User: The target is a phosphopantetheine-binding protein from Streptosporangiaceae.
Target sequence: MGDGVREGVIALLRESLQIEPGDDGSQDLSERGITSFQSVVLLMALEERFGITVPDDVLMLENFLTVDRIVTLVESLRDAPGLESPRAHG
Starting minibinder sequence: MNLEKDFEEFLETLLRNASLLIDMVEEFVEKSEGMSEEEAIEAAEEYMRVLSELLERSFIRELARKAAQ

This is the structural model for those sequences.
Amino acid sequence: MGDGVREGVIALLRESLQIEPGDDGSQDLSERGITSFQSVVLLMALEERFGITVPDDVLMLENFLTVDRIVTLVESLRDAPGLESPRAHG
Amino acid sequence: MNLEKDFEEFLETLLRNASLLIDMVEEFVEKSEGMSEEEAIEAAEEYMRVLSELLERSFIRELARKAAQ
């Protein structure tokens, strides 16, 4: 269901951004060094990995402050009606 | 069809991204202060690639949205 989302987000932070998110998903990523450049990289990596489209009006650092917020955002966007294609047999 | 309204919406979309674009440029300027010319060129190329991807993403989404109208 959503088991791979958190793991995927953590992998993107480690591999694409060189940021270690820590064990607590509520920790502020700005304390771990996330910048505006890295936020844009993360945005596009999230869209590619999870097949989602992040709306421009939520494209703000405040929405990427913690792993928990990123996971919630991705899960809510994967449930959006416009992302129904992967469930063609379900 | 209302081309002036569509163009205004496209400009507003670009302006919403503008604060991130400005932040990235300011970050690059600060980062580059200690760089050699060769290092600065490499960093600028990386920043420009990401900026271009962001702008292209926003522009393509706006064109696709208008095509669906």
């Amino acid at each position: 269901m959503g088991d791979g989302v958190r793991e995927g987000v953590i992998a993107l932070l480690r591999e694409s951004l060189q940021i270690e998110p820590g064990d607590d998903g509520s920790q502020d990523l700005s304390e771990r060094g996330i910048t505006s450049f890295q936020s844009v990289v993360l945005l596009m990596a999230l869209e590619e990995r999870f097949g989602i489209t992040v709306p421009d009006d939520v494209l703000m650092l405040e929405n990427f402050l913690t792993v928990d917020r990123i996971v919630t955002l991705v899960e809510s966007l994967r449930d959006a009606p416009g992302l129904e294609s992967p469930r063609a047999h379900g | 069809m209302n081309l002036e309204k569509d163009f205004e919406e496209f400009l507003e979309t670009l302006l919403r991204n503008a604060s991130l674009l400005i932040d990235m440029v300011e970050e690059f300027v600060e980062k580059s202060e200690g760089m050699s010319e060769e290092e600065a060129i490499e960093a600028a190329e990386e920043y420009m690639r990401v900026l271009s991807e962001l702008l292209e993403r926003s522009f393509i989404r706006e064109l696709a949205r208008k095509a669906a109208q």
Nobody has measured binding here: the structures and the effects discussed are all computed by a structure prediction model.
The first candidate carries D23L, E27Q, L54S and R57Q. What do the old residues touch, and what happens?

Reply: On the binder's helix 2, D23 at most grazes the target's S36, while E27 hydrogen-bonds to S36 and to the backbone of S36 and F37. On helix 3, L54 packs against the target's V40, and R57 pairs with the oppositely charged E47. The predicted effect is negative, so the parent sequence stays. The model no longer settles on a trustworthy docking. Losing the charge of R57 may contribute, but four replacements arrive together and none can be singled out.

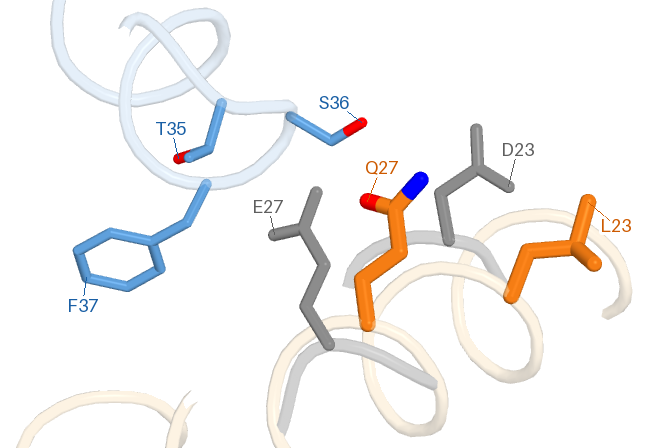
Binder replacements E27Q and D23L near the target's T35, S36 and F37; the old side chains are gray, the new ones orange and the target's residues blue. Each close-up shows one of several predicted models, with close polar atoms joined by dashes; only those that persist from model to model count as bonds in the text.

User: Next, M24Q, E27K and V50D, in the same parent sequence?

Reply: M24, on helix 2, packs against the target's S36, F37 and V40, beside E27 with its hydrogen bonds. V50, on helix 3, covers F37, V40 and V41. This candidate scores below the parent sequence, which is kept. Again the docking becomes uncertain. A likely reason is that polar or charged side chains suit the greasy surface of F37, V40 and V41 poorly, though the share of each replacement is unknown.

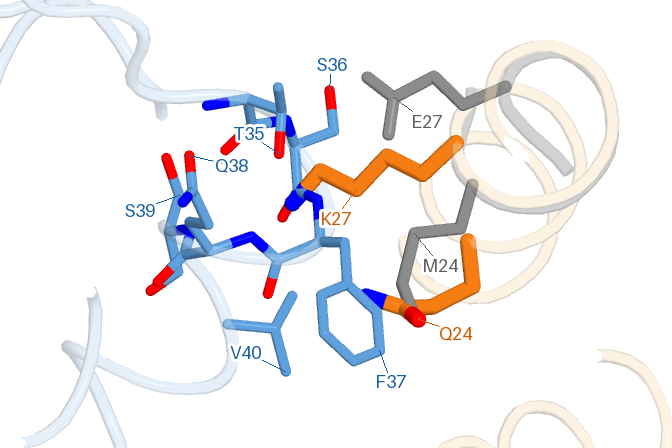
Binder replacements E27K and M24Q beside the target's T35, S36, F37, Q38, S39 and V40.

User: Then a single replacement, A18S, in the loop between helices 1 and 2. Does A18 touch anything?

Reply: Nothing steadily. The predicted effect of A18S is positive, and this candidate becomes the parent sequence. S18 itself only brushes the target's L59, but its neighbours gain contacts: the binder's L14 packs against D56, S19 forms a backbone-to-backbone hydrogen bond with L59, and L20 reaches S36. The small polar side chain may help this turn settle against the target, which is an inference from those neighbours.

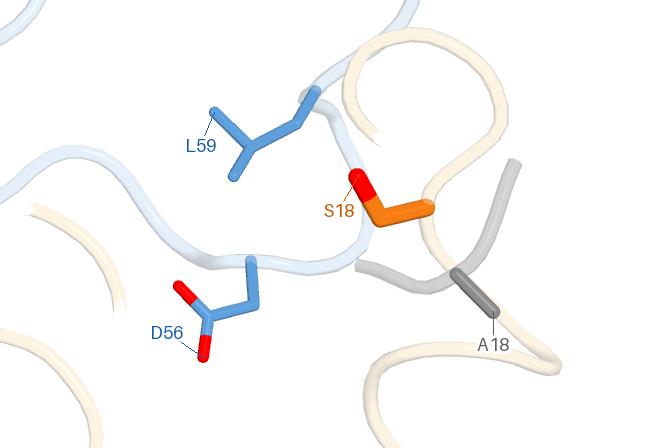
Binder replacement A18S near the target's D56 and L59.

User: What about M24W, E27L and Y47F together?

Reply: In the parent sequence, M24 packs against the target's F37 and V40, E27 hydrogen-bonds to S36 and the backbone of S36 and F37, and Y47 on helix 3 lies against F37. The three replacements bring a large predicted loss, and the parent sequence stands. No dependable docking remains. Leucine cannot make E27's hydrogen bonds, which probably matters, but the bulkier W24 and the altered Y47 are not separated from it.

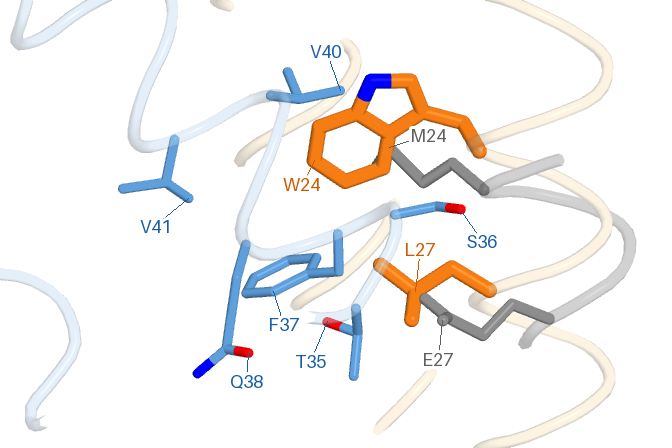
Binder replacements M24W and E27L near the target's T35, S36, F37, Q38, V40 and V41.

User: And A43L, E46K and S58Q, all on helix 3?

Reply: A43 has no steady contact with the target, E46 packs against F37, and S58 hydrogen-bonds to D56. Together the replacements are predicted to be helpful, and they carry forward into a new parent sequence. L43 still touches nothing on the target, and K46 still lies on F37. Q58 packs against D56, and its side chain hydrogen-bonds to the backbone of V54, plausibly because it is longer than serine. On helix 2, D23 gains a hydrogen bond to S36, while L20 gives up L59, M60 and L61. The gain belongs to the set, not to any one member.

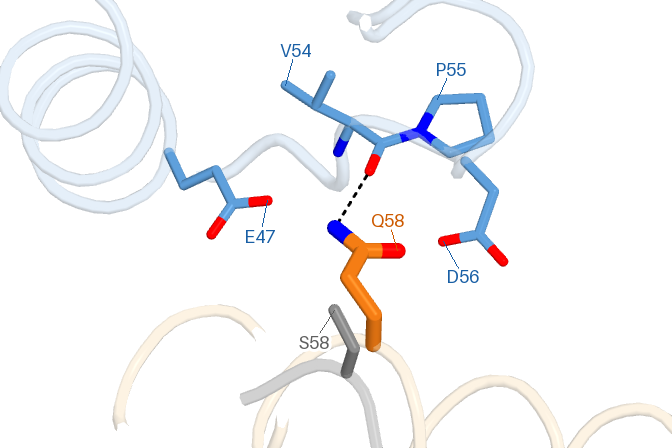
Binder replacement S58Q near the target's E47, V54, P55 and D56.

User: Now L20W, D23M and K46L. What is at stake at L20?

Reply: L20 packs against the target's S36, S39, V40 and F64, and its backbone hydrogen-bonds with that of L59. D23 touches S36 and L61, with a hydrogen bond to S36, and K46 covers F37. The candidate scores far below the parent sequence, which remains in place. The predicted docking falls apart. Tryptophan may be too large for the space L20 fills, but the other two replacements could share the blame.

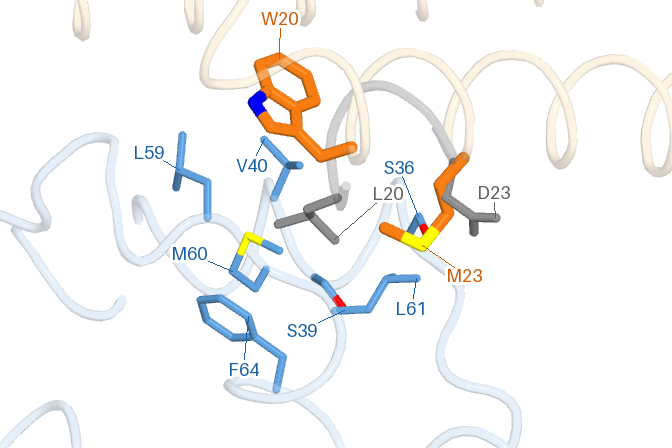
Binder replacements L20W and D23M near the target's S36, S39, V40, L59, M60, L61 and F64.

User: D23M appears again in the next candidate, with F10T and Y47V. How does that one do?

Reply: F10, on helix 1, barely meets the target's D56; D23 hydrogen-bonds to S36, and Y47 rests on F37. The predicted effect is strongly negative, and the parent sequence is unchanged. There is no reliable arrangement left to read contacts from. Methionine cannot replace D23's hydrogen bond, and that may weigh here, but the three effects cannot be pulled apart.

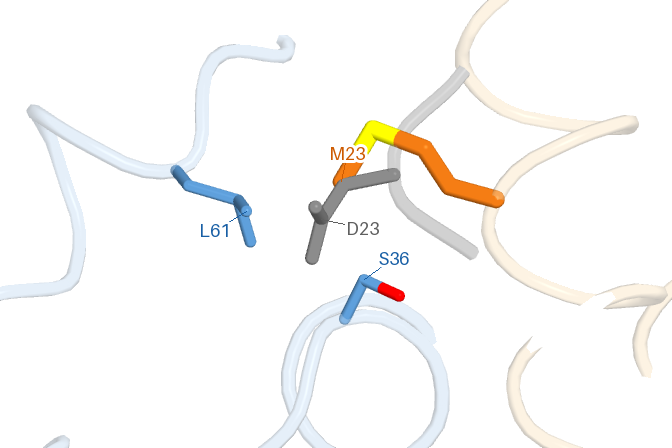
Binder replacement D23M beside the target's S36 and L61.

User: K46I on its own, then. K46 packs against F37; does isoleucine do as well?

Reply: It is predicted to be harmful, and K46 is retained. Yet I46 still packs against the target's F37, and the binder's L54 even gains M44. The contacts therefore don't explain the loss.

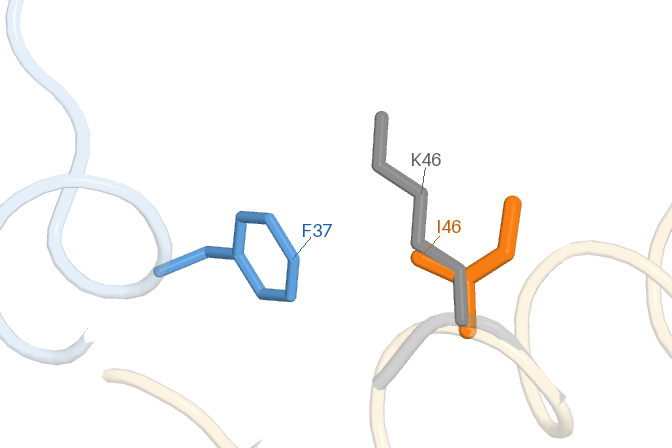
Binder replacement K46I beside the target's F37.

User: What if L20F comes with V50L, E53K and L54F?

Reply: L20 has the contacts described above. On helix 3, V50 packs against the target's F37, V40 and V41, E53 against M44, and L54 against V40. This set scores below the parent sequence and is dropped, although the docking stays readable. F20 meets V40, L59, M60 and F64, and F54 spreads onto V40, L43 and M44; L50 and K53 keep their predecessors' contacts. Elsewhere, S19 and D23 lose hydrogen bonds to the target, a possible cost of the rearrangement.

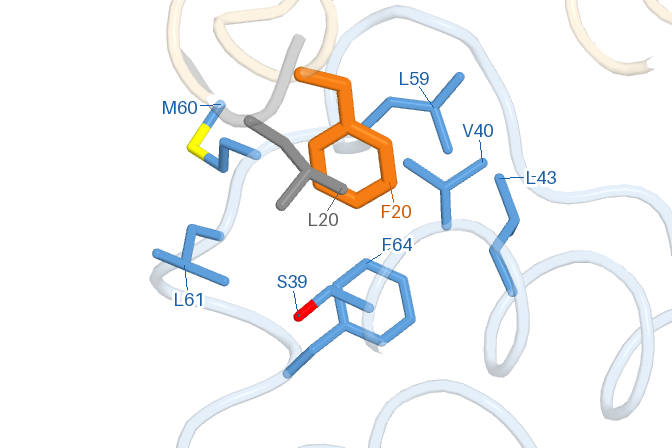
Binder replacement L20F near the target's S39, V40, L43, L59, M60, L61 and F64.

User: Is L20F any different alone?

Reply: Alone, it brings a large predicted loss, so L20 stays in the parent sequence. The model finds no convincing docking. The larger ring may not fit while the surrounding residues are unchanged.

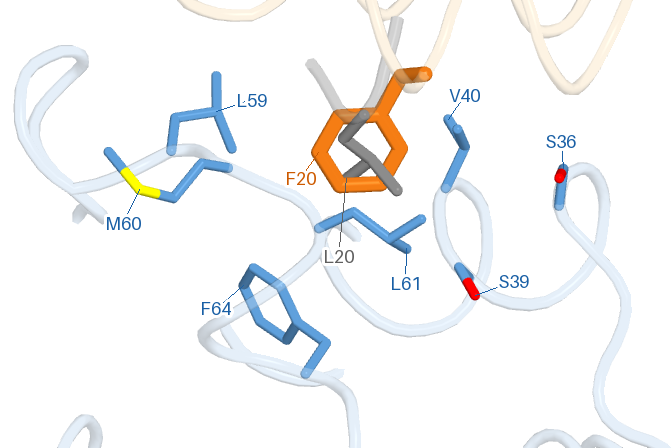
Binder replacement L20F near the target's S36, S39, V40, L59, M60, L61 and F64.

User: And L20F with L14F, V50L and Q58Y?

Reply: Here L14, on helix 1, packs against the target's D56, and Q58 also touches D56 while hydrogen-bonding to the backbone of V54. L20 and V50 are as before. The predicted effect is positive, and this candidate becomes the parent sequence. F14 covers D56 and L59. F20 now reaches S39, V40, L59, M60, L61 and F64, and L50 adds M44. Y58 packs against L43, D56 and L59, and hydrogen-bonds to E47 and the backbone of V54. N17 gains a hydrogen bond to D56, while D23 loses its contacts with S36. The broad aromatic surfaces probably help as a group; L20F does not succeed by itself.

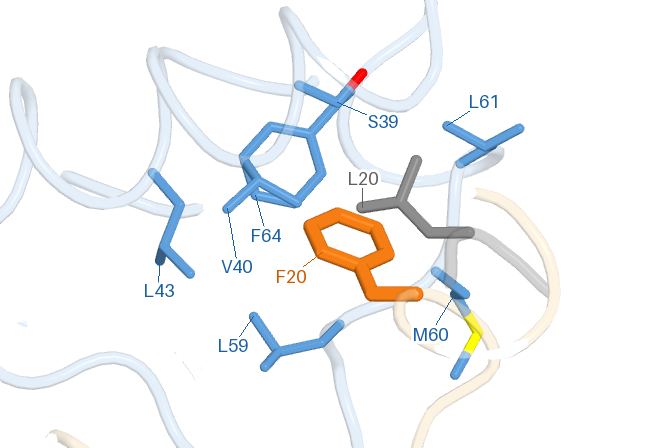
Binder replacement L20F near the target's S39, V40, L43, L59, M60, L61 and F64.

User: Next, R57T alone. R57 packs against M44 and pairs with E47, correct?

Reply: Yes, from helix 3. The replacement is predicted to be very harmful, and R57 remains. The docking is no longer dependable. Threonine is short and uncharged, so it cannot form the salt bridge with the target's E47, the likeliest reason for the loss.

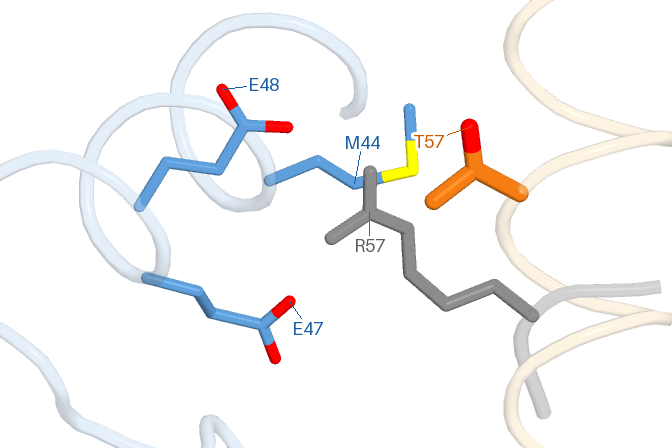
Binder replacement R57T near the target's M44, E47 and E48.

User: Does leucine at 57 fare differently, alongside S19M, K31L and K66L?

Reply: S19's backbone hydrogen-bonds with that of the target's L59, K31 only skims T35, and K66 has no steady contact. The candidate scores far below the parent sequence and goes no further. Its docking cannot be trusted either. L57 is greasy but uncharged, so the missing partner for E47 is again a plausible cause, without being isolated here.

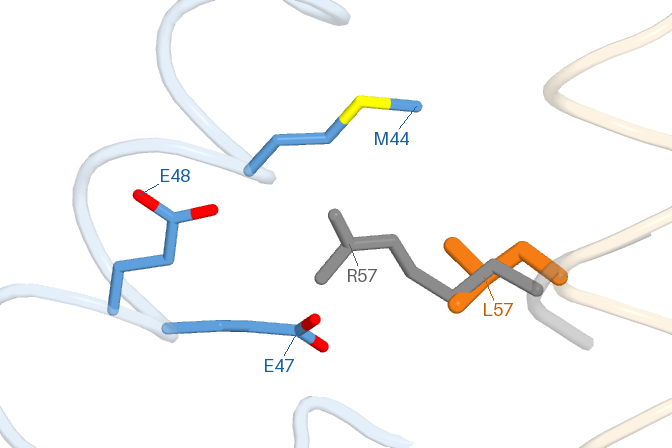
Binder replacement R57L near the target's M44, E47 and E48.

User: And R57A, with E53D, E62I and R65M?

Reply: E53 packs against the target's M44; E62 and R65, also on helix 3, make no steady contact. The predicted loss is large, and the parent sequence holds. No confident docking survives. Alanine, too, lacks the charge to pair with E47, which fits the result of R57T, though three other changes are present.

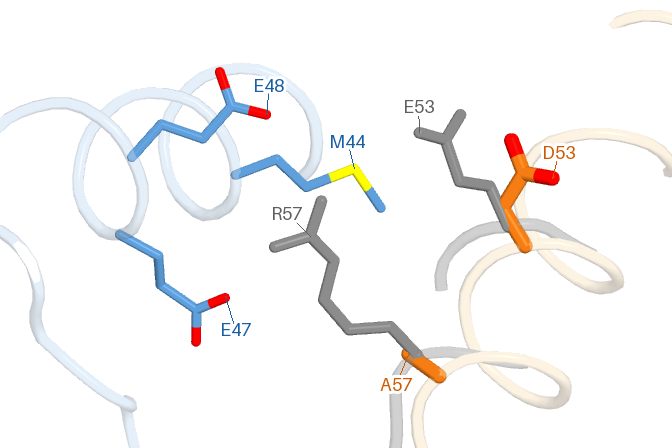
Binder replacements R57A and E53D near the target's M44, E47 and E48.

User: What about N17S, S19D, Y58M and R65F?

Reply: N17, at the end of helix 1, packs against the target's D56 and D57 and hydrogen-bonds to D56. S19 holds L59 through its backbone, Y58 has its packing and two hydrogen bonds, and R65 touches nothing steadily. The predicted effect is strongly negative, and nothing is carried forward. The docking is lost. Methionine cannot reproduce Y58's hydrogen bonds, one possible reason among four changes.

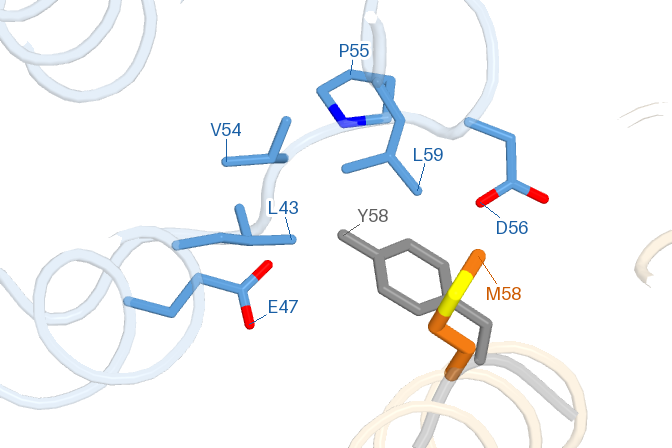
Binder replacement Y58M near the target's L43, E47, V54, P55, D56 and L59.

User: Then F14L, N17Y, F20Y and K31L?

Reply: F14 covers the target's D56 and L59, N17 binds D56, F20 fills the area around V40, L59, M60, L61 and F64, and K31 barely reaches T35. The set is predicted to be very harmful, so the parent sequence is kept. Its docking is unresolved. Y20 would bring a polar hydroxyl into mostly greasy surroundings, which may hurt, but the data do not separate it from the rest.

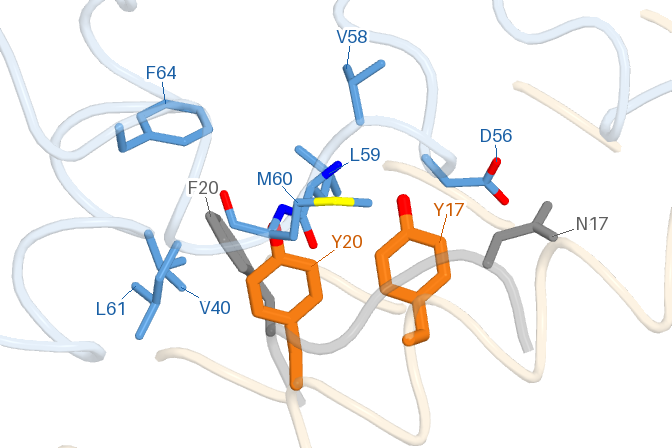
Binder replacements F20Y and N17Y near the target's V40, D56, V58, L59, M60, L61 and F64.

User: Does M24L, with E26R and E62F, change much?

Reply: M24 packs against the target's S36, F37 and V40, while E26 and E62 have no steady contact. The candidate is predicted to be harmless, scoring about level with the parent sequence, which stays. L24 touches the same three residues, and R26 and F62 remain free of the target; F20 loses only L61. Leucine is probably close enough to methionine in size and greasiness to stand in for it.

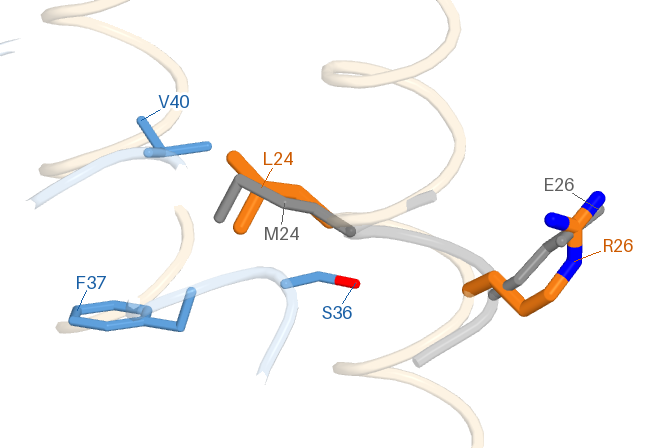
Binder replacements M24L and E26R near the target's S36, F37 and V40.

User: How about N17A, A44G and Y58R?

Reply: N17 and Y58 contact the target as described, and A44 on helix 3 does not steadily touch it. The trio scores below the parent sequence and is set aside. A17 still packs against D56 and D57 but has no hydrogen bond. R58 forms salt bridges with E47 and D56, hydrogen-bonds to the backbone of V54 and packs against L59. The new charge pairs apparently do not make up for what is lost, perhaps including the aromatic ring's packing against L43.

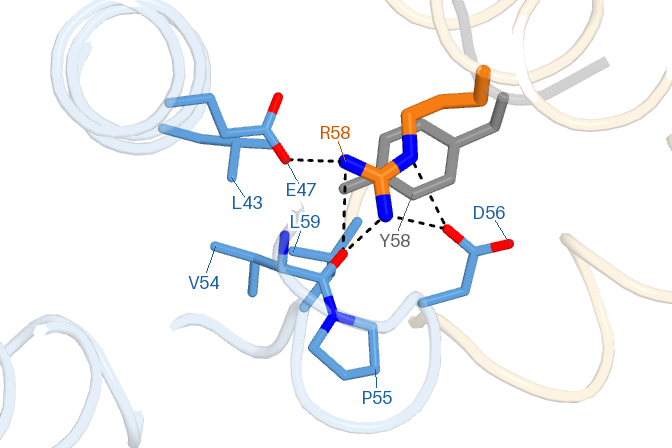
Binder replacement Y58R near the target's L43, E47, V54, P55, D56 and L59.

User: Last, N17R, S18H, F20K and Y58M?

Reply: S18's side chain hydrogen-bonds to the backbone of the target's L59; N17, F20 and Y58 have the roles already given. A large predicted loss follows, and the parent sequence is unchanged. The binder shifts on the target. K20 touches S36, V40 and M60 and hydrogen-bonds to S39 and the backbone of E62; R17 barely meets M60, H18 packs against it, and M58 meets D56, L59 and M60. R57 and R61 now pair with D56, but F14 loses its contacts and S19 its backbone hydrogen bond. A charged lysine is probably a poor substitute for F20 in this greasy area.

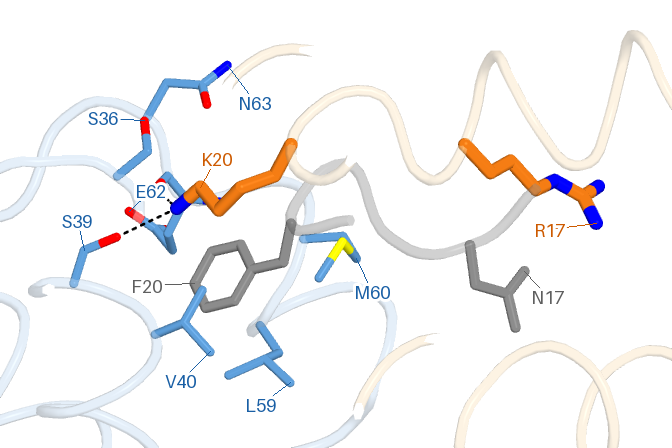
Binder replacements F20K and N17R near the target's S36, S39, V40, L59, M60, E62 and N63.

User: Which sequence stands at the end, and what does this target want from a binder?

Reply: The best is the candidate with L14F, L20F, V50L and Q58Y, built on A18S, A43L and E46K. It is predicted to be far better than the start.
Final binder sequence: MNLEKDFEEFLETFLRNSSFLIDMVEEFVEKSEGMSEEEAIELAEKYMRLLSELLERYFIRELARKAAQ

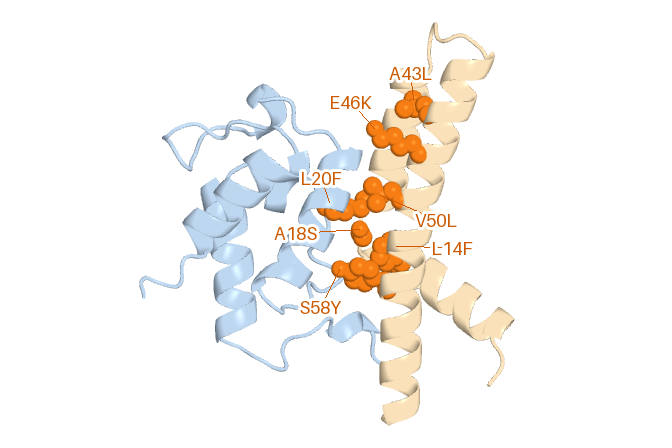
The whole final complex, with the target pale blue, the binder pale orange and the side chains that differ from the start shown as orange spheres.

The predictions favor a greasy centre with polar anchors around it. Binder positions 24, 50 and 54 face the target's F37, V40, V41 and M44 and call for medium-sized greasy side chains: M or L at 24, L at 50, L at 54. Polar replacements there appear only in losing sets. Position 20 suits phenylalanine against V40, L59, M60 and F64, but only with the right companions, F14, L50 and Y58 among them.

The clearest single requirement is R57, opposite the target's E47: threonine alone is very harmful, and every uncharged replacement tested there sits in a losing candidate. E27, which hydrogen-bonds around S36 and F37, also looks worth keeping, though it is never tested alone. Y58 is favored for combining ring packing with hydrogen bonds; methionine and arginine both appear in losing sets. N17 and S19, near D56 and L59, deserve the same caution. S18 is a helpful small residue in the loop, and K46 is preferred to isoleucine for reasons the contacts don't show.

What to avoid, then, is removing the charge at 57, placing charge in the greasy centre, or enlarging position 20 without adjusting its surroundings.